# Designing a minibinder for Bacillus subtilis YpzA

How can a small protein cover a surface where hydrophobic side chains lie among charged and polar ones? Burying nonpolar carbon is favorable, but taking water away from a charge is costly unless a partner replaces it. This is the problem posed by a largely helical site on YpzA, an uncharacterized protein from Bacillus subtilis.

Target sequence: MTSEFHNEDQTGFTDKRQLELAVETAQKTTGAATRGQSKTLVDSAYQAIEDARELSQSEELAALDDPEFVKQQQQLLDDSEHQLDEFKE

The starting binder has 64 residues and meets the target with two helices joined by a loop.

Starting sequence: SDYLKEEYEYFLEFFDELSKIYDEVEKKLDPDSPETKRIIKTLIIILKSTSKAIKALKELIKNN

This is the structural model for those sequences.
Amino acid sequence: MTSEFHNEDQTGFTDKRQLELAVETAQKTTGAATRGQSKTLVDSAYQAIEDARELSQSEELAALDDPEFVKQQQQLLDDSEHQLDEFKE
Amino acid sequence: SDYLKEEYEYFLEFFDELSKIYDEVEKKLDPDSPETKRIIKTLIIILKSTSKAIKALKELIKNN
């Protein structure tokens, strides 16, 4: 059995896919929070944004040398956070 | 209220997809690998967030 196996080759759950799913969770939870006007959803949306942002700064993503992808994902998180901030005002 | 139900159904489907990925990771990857442990930690974080959203949406829909 070769040790060259990449996790993304076995499961499709690449480092980029992990970030995309975390960002998608943050975006959808933000939309649900603003439409549902629920404090629980607002709290969950901020937490999902924080979790995705932490992932976006990982050494694993930096090693992929795709800074435009990471920048795009971080911008999506900034947009979601801004949406939540304006909703609360 | 139709948007709440659509979002609820989205999160249910998303949770199901994430659960299938979790099962594949546990079955196929080396549990002692640091990479596997990071993937599982990430999946747990996203599953917890998705579960909270599902619970909150279910309650909102129930009250409408």

All structures and binding outcomes here are computed, not measured. Each candidate is made from, and compared with, the best design so far, called the template.

## Ile46→Asp

Ile46, in the binder's second helix, rests against target Leu21 and Ala22. What is the expected binding outcome of Ile46→Asp?

Probably diminished binding. Aspartate keeps the same neighbors, so the likely cost is a charge placed against nonpolar side chains. The template stays unchanged.

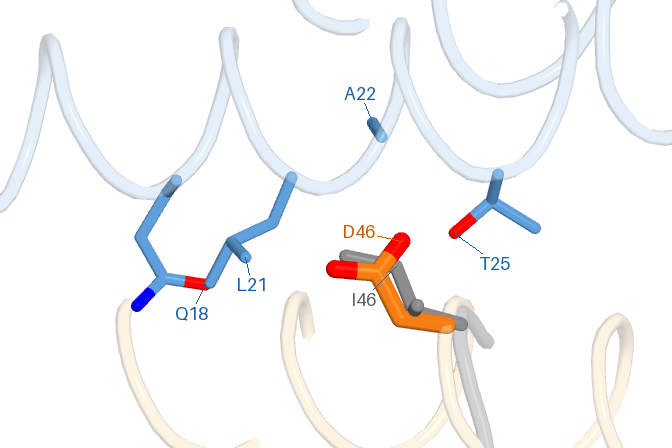
Ile46→Asp, with the old side chain gray, the new one orange, and target Gln18, Leu21, Ala22 and Thr25 blue. In every panel, a dashed line is a polar contact in that particular model; a bond that most other predictions lack is treated as absent in the text.

## Thr42→Trp

Binder Thr42, in the second helix, hydrogen-bonds to target Gln18 and touches Leu55. Is predicted binding stronger or weaker with Thr42→Trp?

Neither; about equal. Tryptophan gives up the hydrogen bond but lies against target Asp51, Glu54 and Leu55, plausibly an even trade. It is not kept.

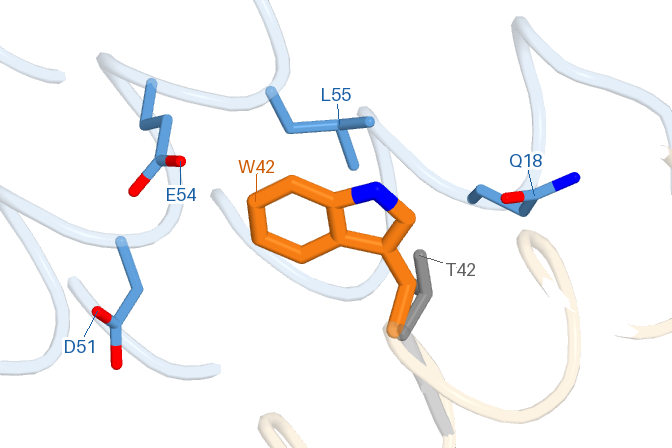
Thr42→Trp beside target Gln18, Asp51, Glu54 and Leu55.

## Tyr3→Asp, Ile21→Val and Thr42→Ser

In the binder's first helix, Tyr3 leans on target Arg35 and hydrogen-bonds to its backbone, while Ile21 touches target Phe13. Binder Thr42 meets target Gln18 and Leu55. Good or bad for predicted binding: Tyr3→Asp, Ile21→Val and Thr42→Ser together?

Neither good nor bad. Aspartate only grazes target Arg35, but valine still reaches Phe13 and serine still bonds to Gln18. New contacts, including binder Leu4 with target Arg35, may offset the losses. The template stands.

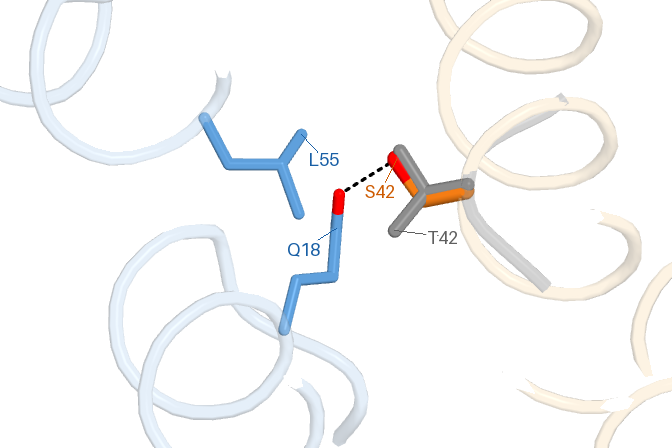
Thr42→Ser with target Gln18 and Leu55.

## Tyr10→Trp

Binder Tyr10, in the first helix, lies against target Glu24 and Lys28 and hydrogen-bonds to the glutamate. Imagine a candidate differing from the template only by Tyr10→Trp. How would its predicted affinity compare?

Much higher predicted affinity. Tryptophan touches the same two residues without the hydrogen bond. Its broader ring may cover their hydrocarbon segments better, though the contacts alone do not explain so large a gain. This candidate becomes the template.

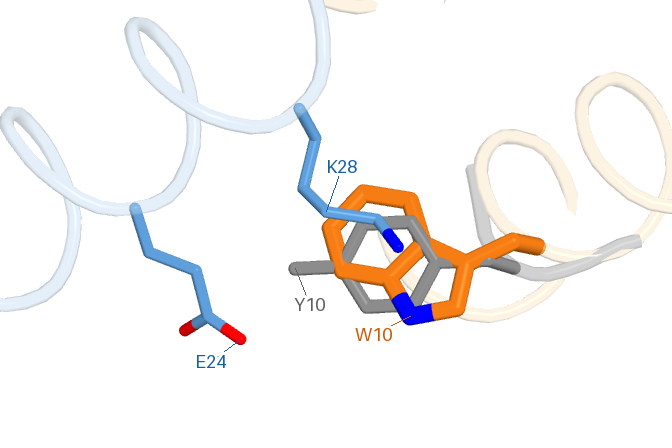
Tyr10→Trp beside target Glu24 and Lys28.

## Ile39→Lys

Binder Ile39, in the second helix, touches Phe13 in a target loop. Does Ile39→Lys represent an improvement in predicted binding?

Yes, an improvement. Lysine still lies against target Phe13 and adds a hydrogen bond to its backbone. Loops often leave backbone carbonyls free, which probably suits a long side chain ending in an amine. Lys39 joins Trp10 in the template.

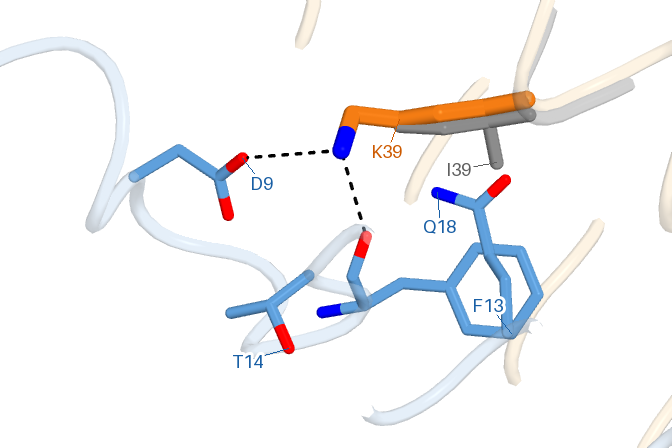
Ile39→Lys with target Asp9, Phe13, Thr14 and Gln18.

## Glu7→Asp, Lys39→Ile and Ser49→Gln

Binder Glu7, in the first helix, touches target Ala32 and forms a salt bridge with Arg35. In the second helix, Lys39 bonds to target Phe13, and Ser49 skims target Thr25, Ser44 and Ala48. What outcome is expected from Glu7→Asp, Lys39→Ile and Ser49→Gln?

Probably unchanged binding. Aspartate preserves the salt bridge, while isoleucine loses the backbone hydrogen bond. Glutamine settles against target Thr25 and Ala48 and hydrogen-bonds to Asp51, which may compensate. This candidate is set aside.

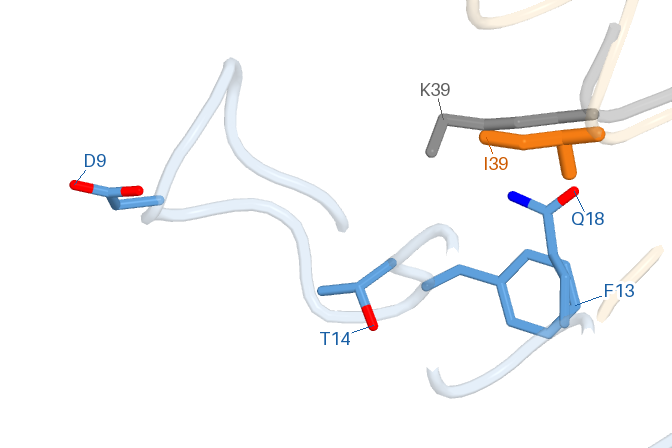
Lys39→Ile with target Asp9, Phe13, Thr14 and Gln18.

## Glu7→Asp, Lys39→Ile and Thr50→Ser

The template's Glu7 and Lys39 still engage target Arg35 and Phe13, while its Thr50, in the second helix, scarcely reaches target Thr25. Which word fits predicted binding with Glu7→Asp, Lys39→Ile and Thr50→Ser: stronger or weaker?

Weaker. The salt bridge survives and serine stays marginal, but isoleucine shifts to target Asp9, Thr14 and Gln18. Binder Ile21 and Leu43 also lose target Phe13. Releasing that ring, with no glutamine at binder position 49 to compensate, may explain the decline. The template holds.

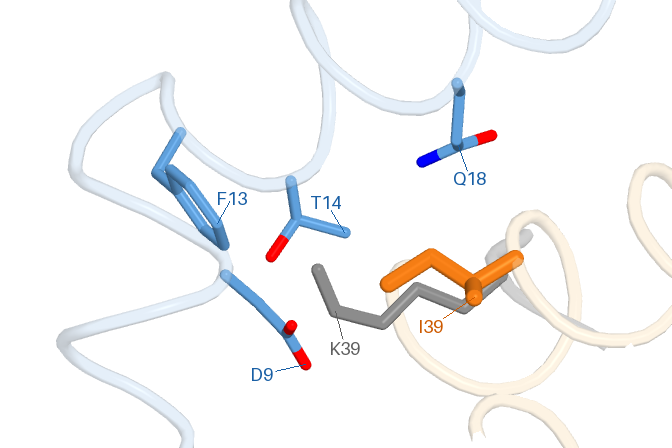
Lys39→Ile near target Asp9, Phe13, Thr14 and Gln18.

## Ile45→Met, Ser49→Gln and Ala56→Thr

Along the binder's second helix, Ile45 touches target Asp51, Ser49 makes only glancing contacts, and Ala56 meets target Thr40 and Leu41. Are Ile45→Met, Ser49→Gln and Ala56→Thr good or bad for predicted binding?

Good, though only slightly. Methionine and threonine keep their predecessors' partners, while glutamine reaches target Ala48 and hydrogen-bonds to Asp51. That bond may contribute, but no substitution here is tested alone. All three enter the template.

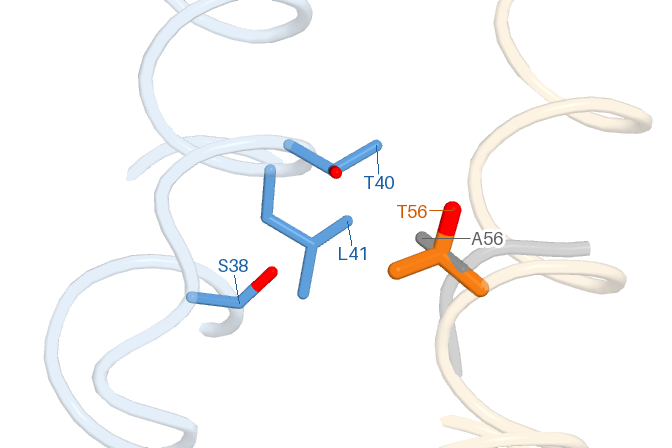
Ala56→Thr beside target Ser38, Thr40 and Leu41.

## Ser33→Thr

Ser33, in the binder's loop, just brushes target Asn7. If Ser33→Thr were the only change, how would computed affinity compare with the template's?

It would be roughly unchanged. Threonine also only brushes Asn7, so its extra methyl group apparently finds little to do. Serine stays.

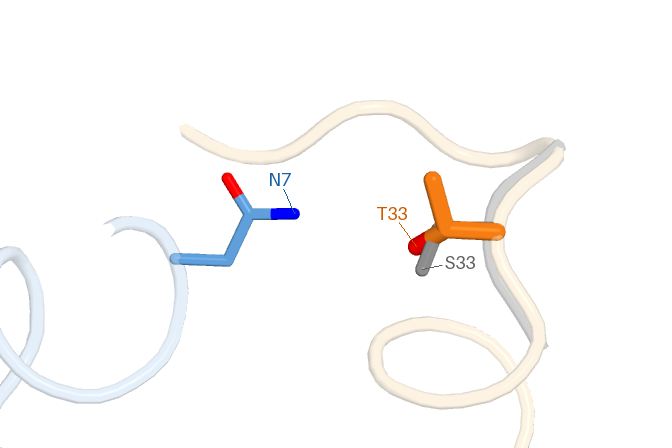
Ser33→Thr with target Asn7.

## Lys28→His

The binder's own Lys28, at the end of its first helix, rests on target Thr11. Does Lys28→His improve predicted binding?

No; it is neither better nor worse. Histidine hardly reaches Thr11, suggesting that this contact matters little. The template keeps lysine.

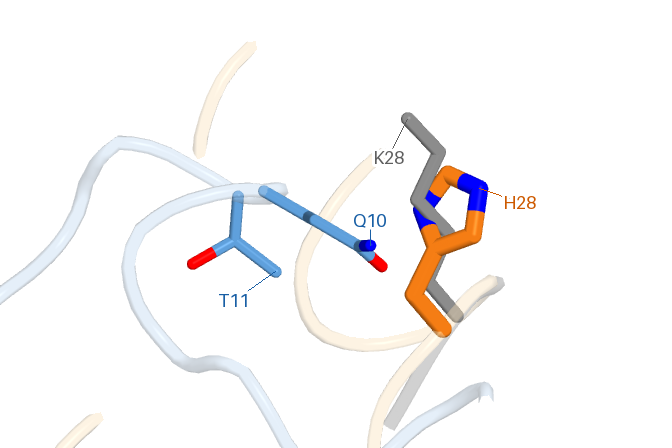
Binder Lys28→His near target Gln10 and Thr11.

## Thr56→Ile

Binder Thr56 sits against target Thr40 and Leu41. What is the expected effect of Thr56→Ile?

Probably unchanged binding. Isoleucine, branched like threonine, meets the same pair, so the hydroxyl seems dispensable and extra hydrophobicity unrewarded. Threonine remains.

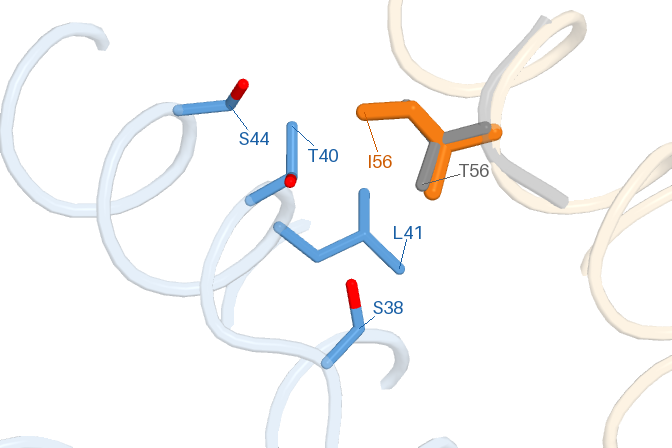
Thr56→Ile with target Ser38, Thr40, Leu41 and Ser44.

## Glu35→Lys

Binder Glu35, early in the second helix, lies at the fringe of target Asn7 and Glu8. Does Glu35→Lys make modelled binding stronger or weaker?

Neither; about equal. Lysine forms a salt bridge with target Glu8, but water may compete well with an ion pair at the interface's edge. The substitution is not carried forward.

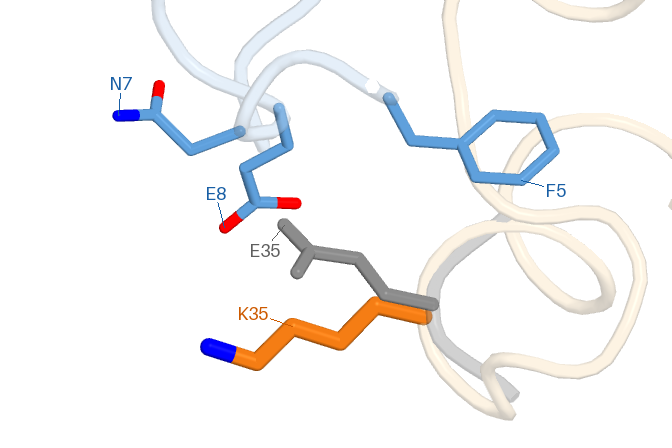
Glu35→Lys beside target Phe5, Asn7 and Glu8.

## Leu60→Ile

Binder Leu60, near the end of the second helix, touches target Ser38. Good or bad for predicted binding: Leu60→Ile?

Neither. Isoleucine only skims target Gly36, Ser38 and Leu41, so a close fit here appears unimportant. Leucine stays.

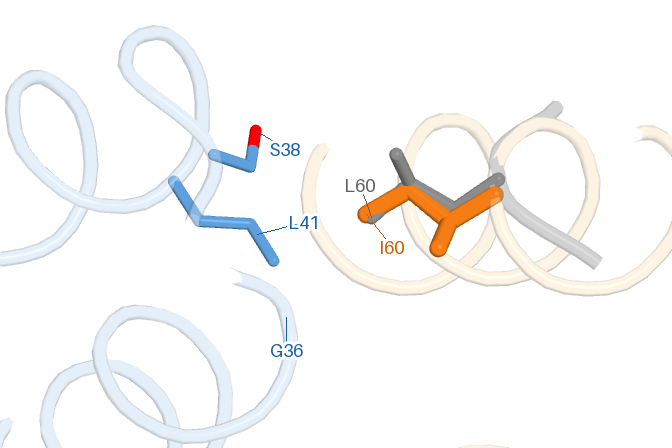
Leu60→Ile with target Gly36, Ser38 and Leu41.

## Phe14→Arg

Binder Phe14, in the first helix, lies against target Leu21. Picture the template with Phe14→Arg alone. How would predicted affinity compare?

It would be comparable. Arginine keeps the Leu21 contact and forms a salt bridge with target Glu24, but also approaches target Arg17. Attraction and repulsion may cancel. Phenylalanine is retained.

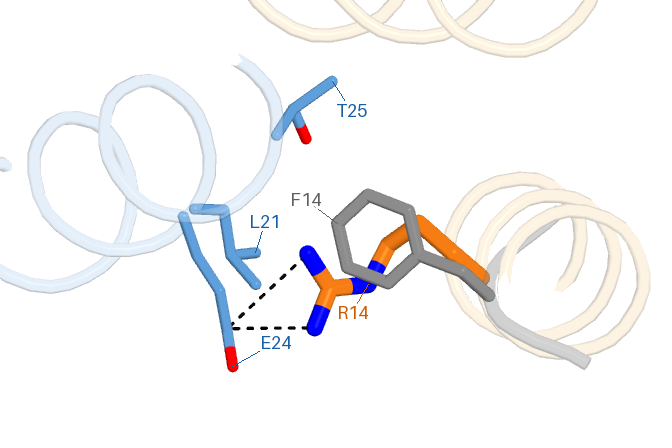
Phe14→Arg beside target Leu21, Glu24 and Thr25.

## Trp10→Glu, Phe11→Asp and Leu60→Tyr

Binder Trp10 covers target Glu24 and Lys28, binder Phe11 touches target Lys28 and Thr29, and binder Leu60 meets target Ser38. Do Trp10→Glu, Phe11→Asp and Leu60→Tyr improve predicted binding?

No, they bring a regression. Glutamate scarcely reaches target Lys28, aspartate pairs with that lysine but loses Thr29, and tyrosine stays on Ser38. Binder Thr42 also loses its hydrogen bond to target Gln18. The salt bridge probably cannot replace the aromatic packing, though the three effects cannot be separated. None is kept.

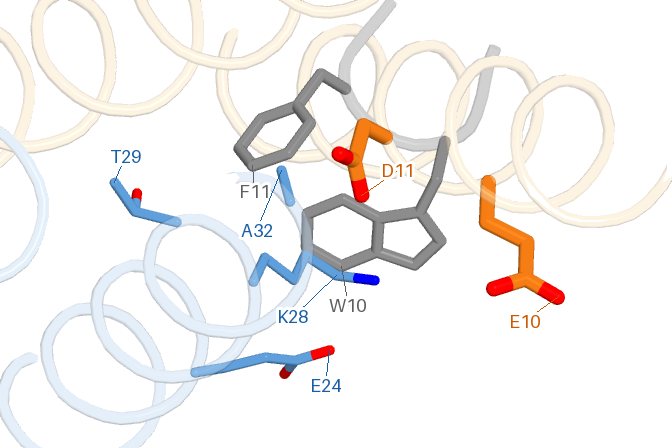
Trp10→Glu and Phe11→Asp with target Glu24, Lys28, Thr29 and Ala32.

## Lys39→Thr

Binder Lys39 now touches target Glu8 and Phe13, and still bonds to the latter's backbone. What binding outcome is expected for Lys39→Thr?

Probably diminished binding. Threonine turns to target Thr14 and Gln18, hydrogen-bonding to the glutamine, and binder Ile21 also loses target Phe13. The shorter side chain seems unable to reproduce lysine's hold on Phe13. Lysine stays.

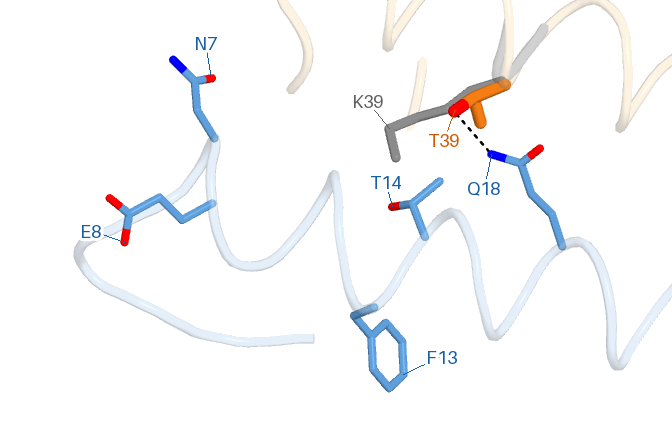
Lys39→Thr with target Asn7, Glu8, Phe13, Thr14 and Gln18.

## Trp10→Phe, Lys39→Ile and Ile46→Leu

Binder Trp10 meets target Glu24 and Lys28, binder Lys39 meets target Glu8 and Phe13, and binder Ile46 meets target Leu21 and Ala22. Is predicted binding stronger or weaker after Trp10→Phe, Lys39→Ile and Ile46→Leu?

Far weaker. Phenylalanine and leucine keep the same partners, while isoleucine loses the backbone hydrogen bond and only grazes target Glu8, Phe13 and Gln18. The salt bridge from binder Glu17 to target Arg17 also disappears. A smaller ring, a looser hold on the loop and leucine's different shape could each contribute. The template is unchanged.

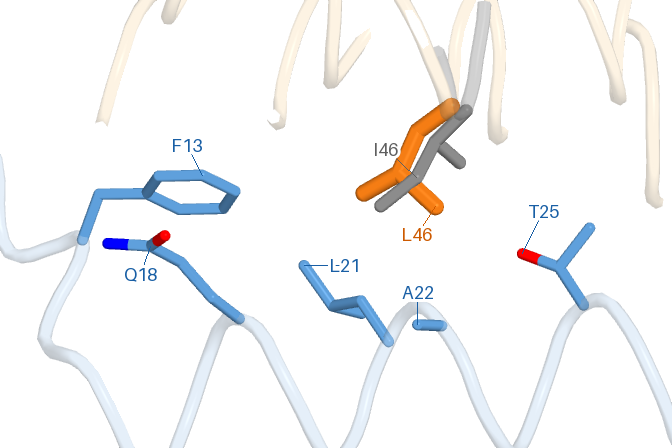
Ile46→Leu with target Phe13, Gln18, Leu21, Ala22 and Thr25.

## The resulting design

The best design carries Tyr10→Trp, Ile39→Lys, Ile45→Met, Ser49→Gln and Ala56→Thr. It is predicted to bind far better than the starting binder, and its interface is modelled with confidence.

Final sequence: SDYLKEEYEWFLEFFDELSKIYDEVEKKLDPDSPETKRKIKTLIMILKQTSKAIKTLKELIKNN

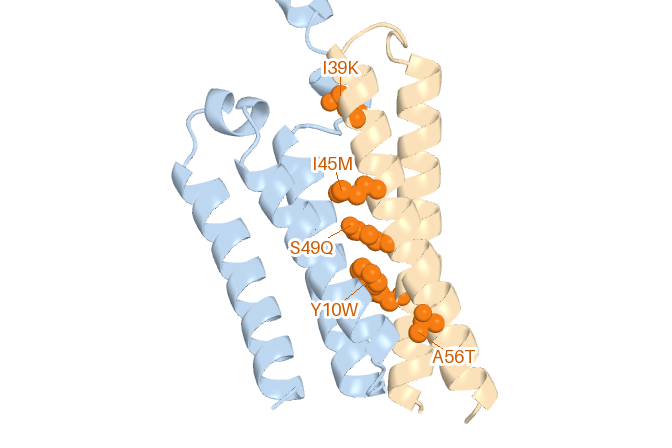
The whole final complex, with the target pale blue, the binder pale orange and side chains that differ from the start as orange spheres.

## What YpzA wants from a binder

The predictions most clearly favor tryptophan at binder position 10, spread over target Glu24 and Lys28, and lysine at position 39, where it can both touch target Phe13 and hydrogen-bond to its backbone. They also prefer nonpolar isoleucine to aspartate at position 46, facing target Leu21 and Ala22. More tentatively, they support an aromatic ring at position 11 and a glutamine at 49 reaching target Asp51; both positions change only alongside others.

Binder positions 14, 28, 33, 35, 42, 56 and 60 each accept the single substitution tried with little predicted effect, even when it adds a salt bridge. The predictions argue against putting a carboxylate on the nonpolar patch, shortening Lys39 without compensation elsewhere, or trading the aromatic pair at 10 and 11 for acids.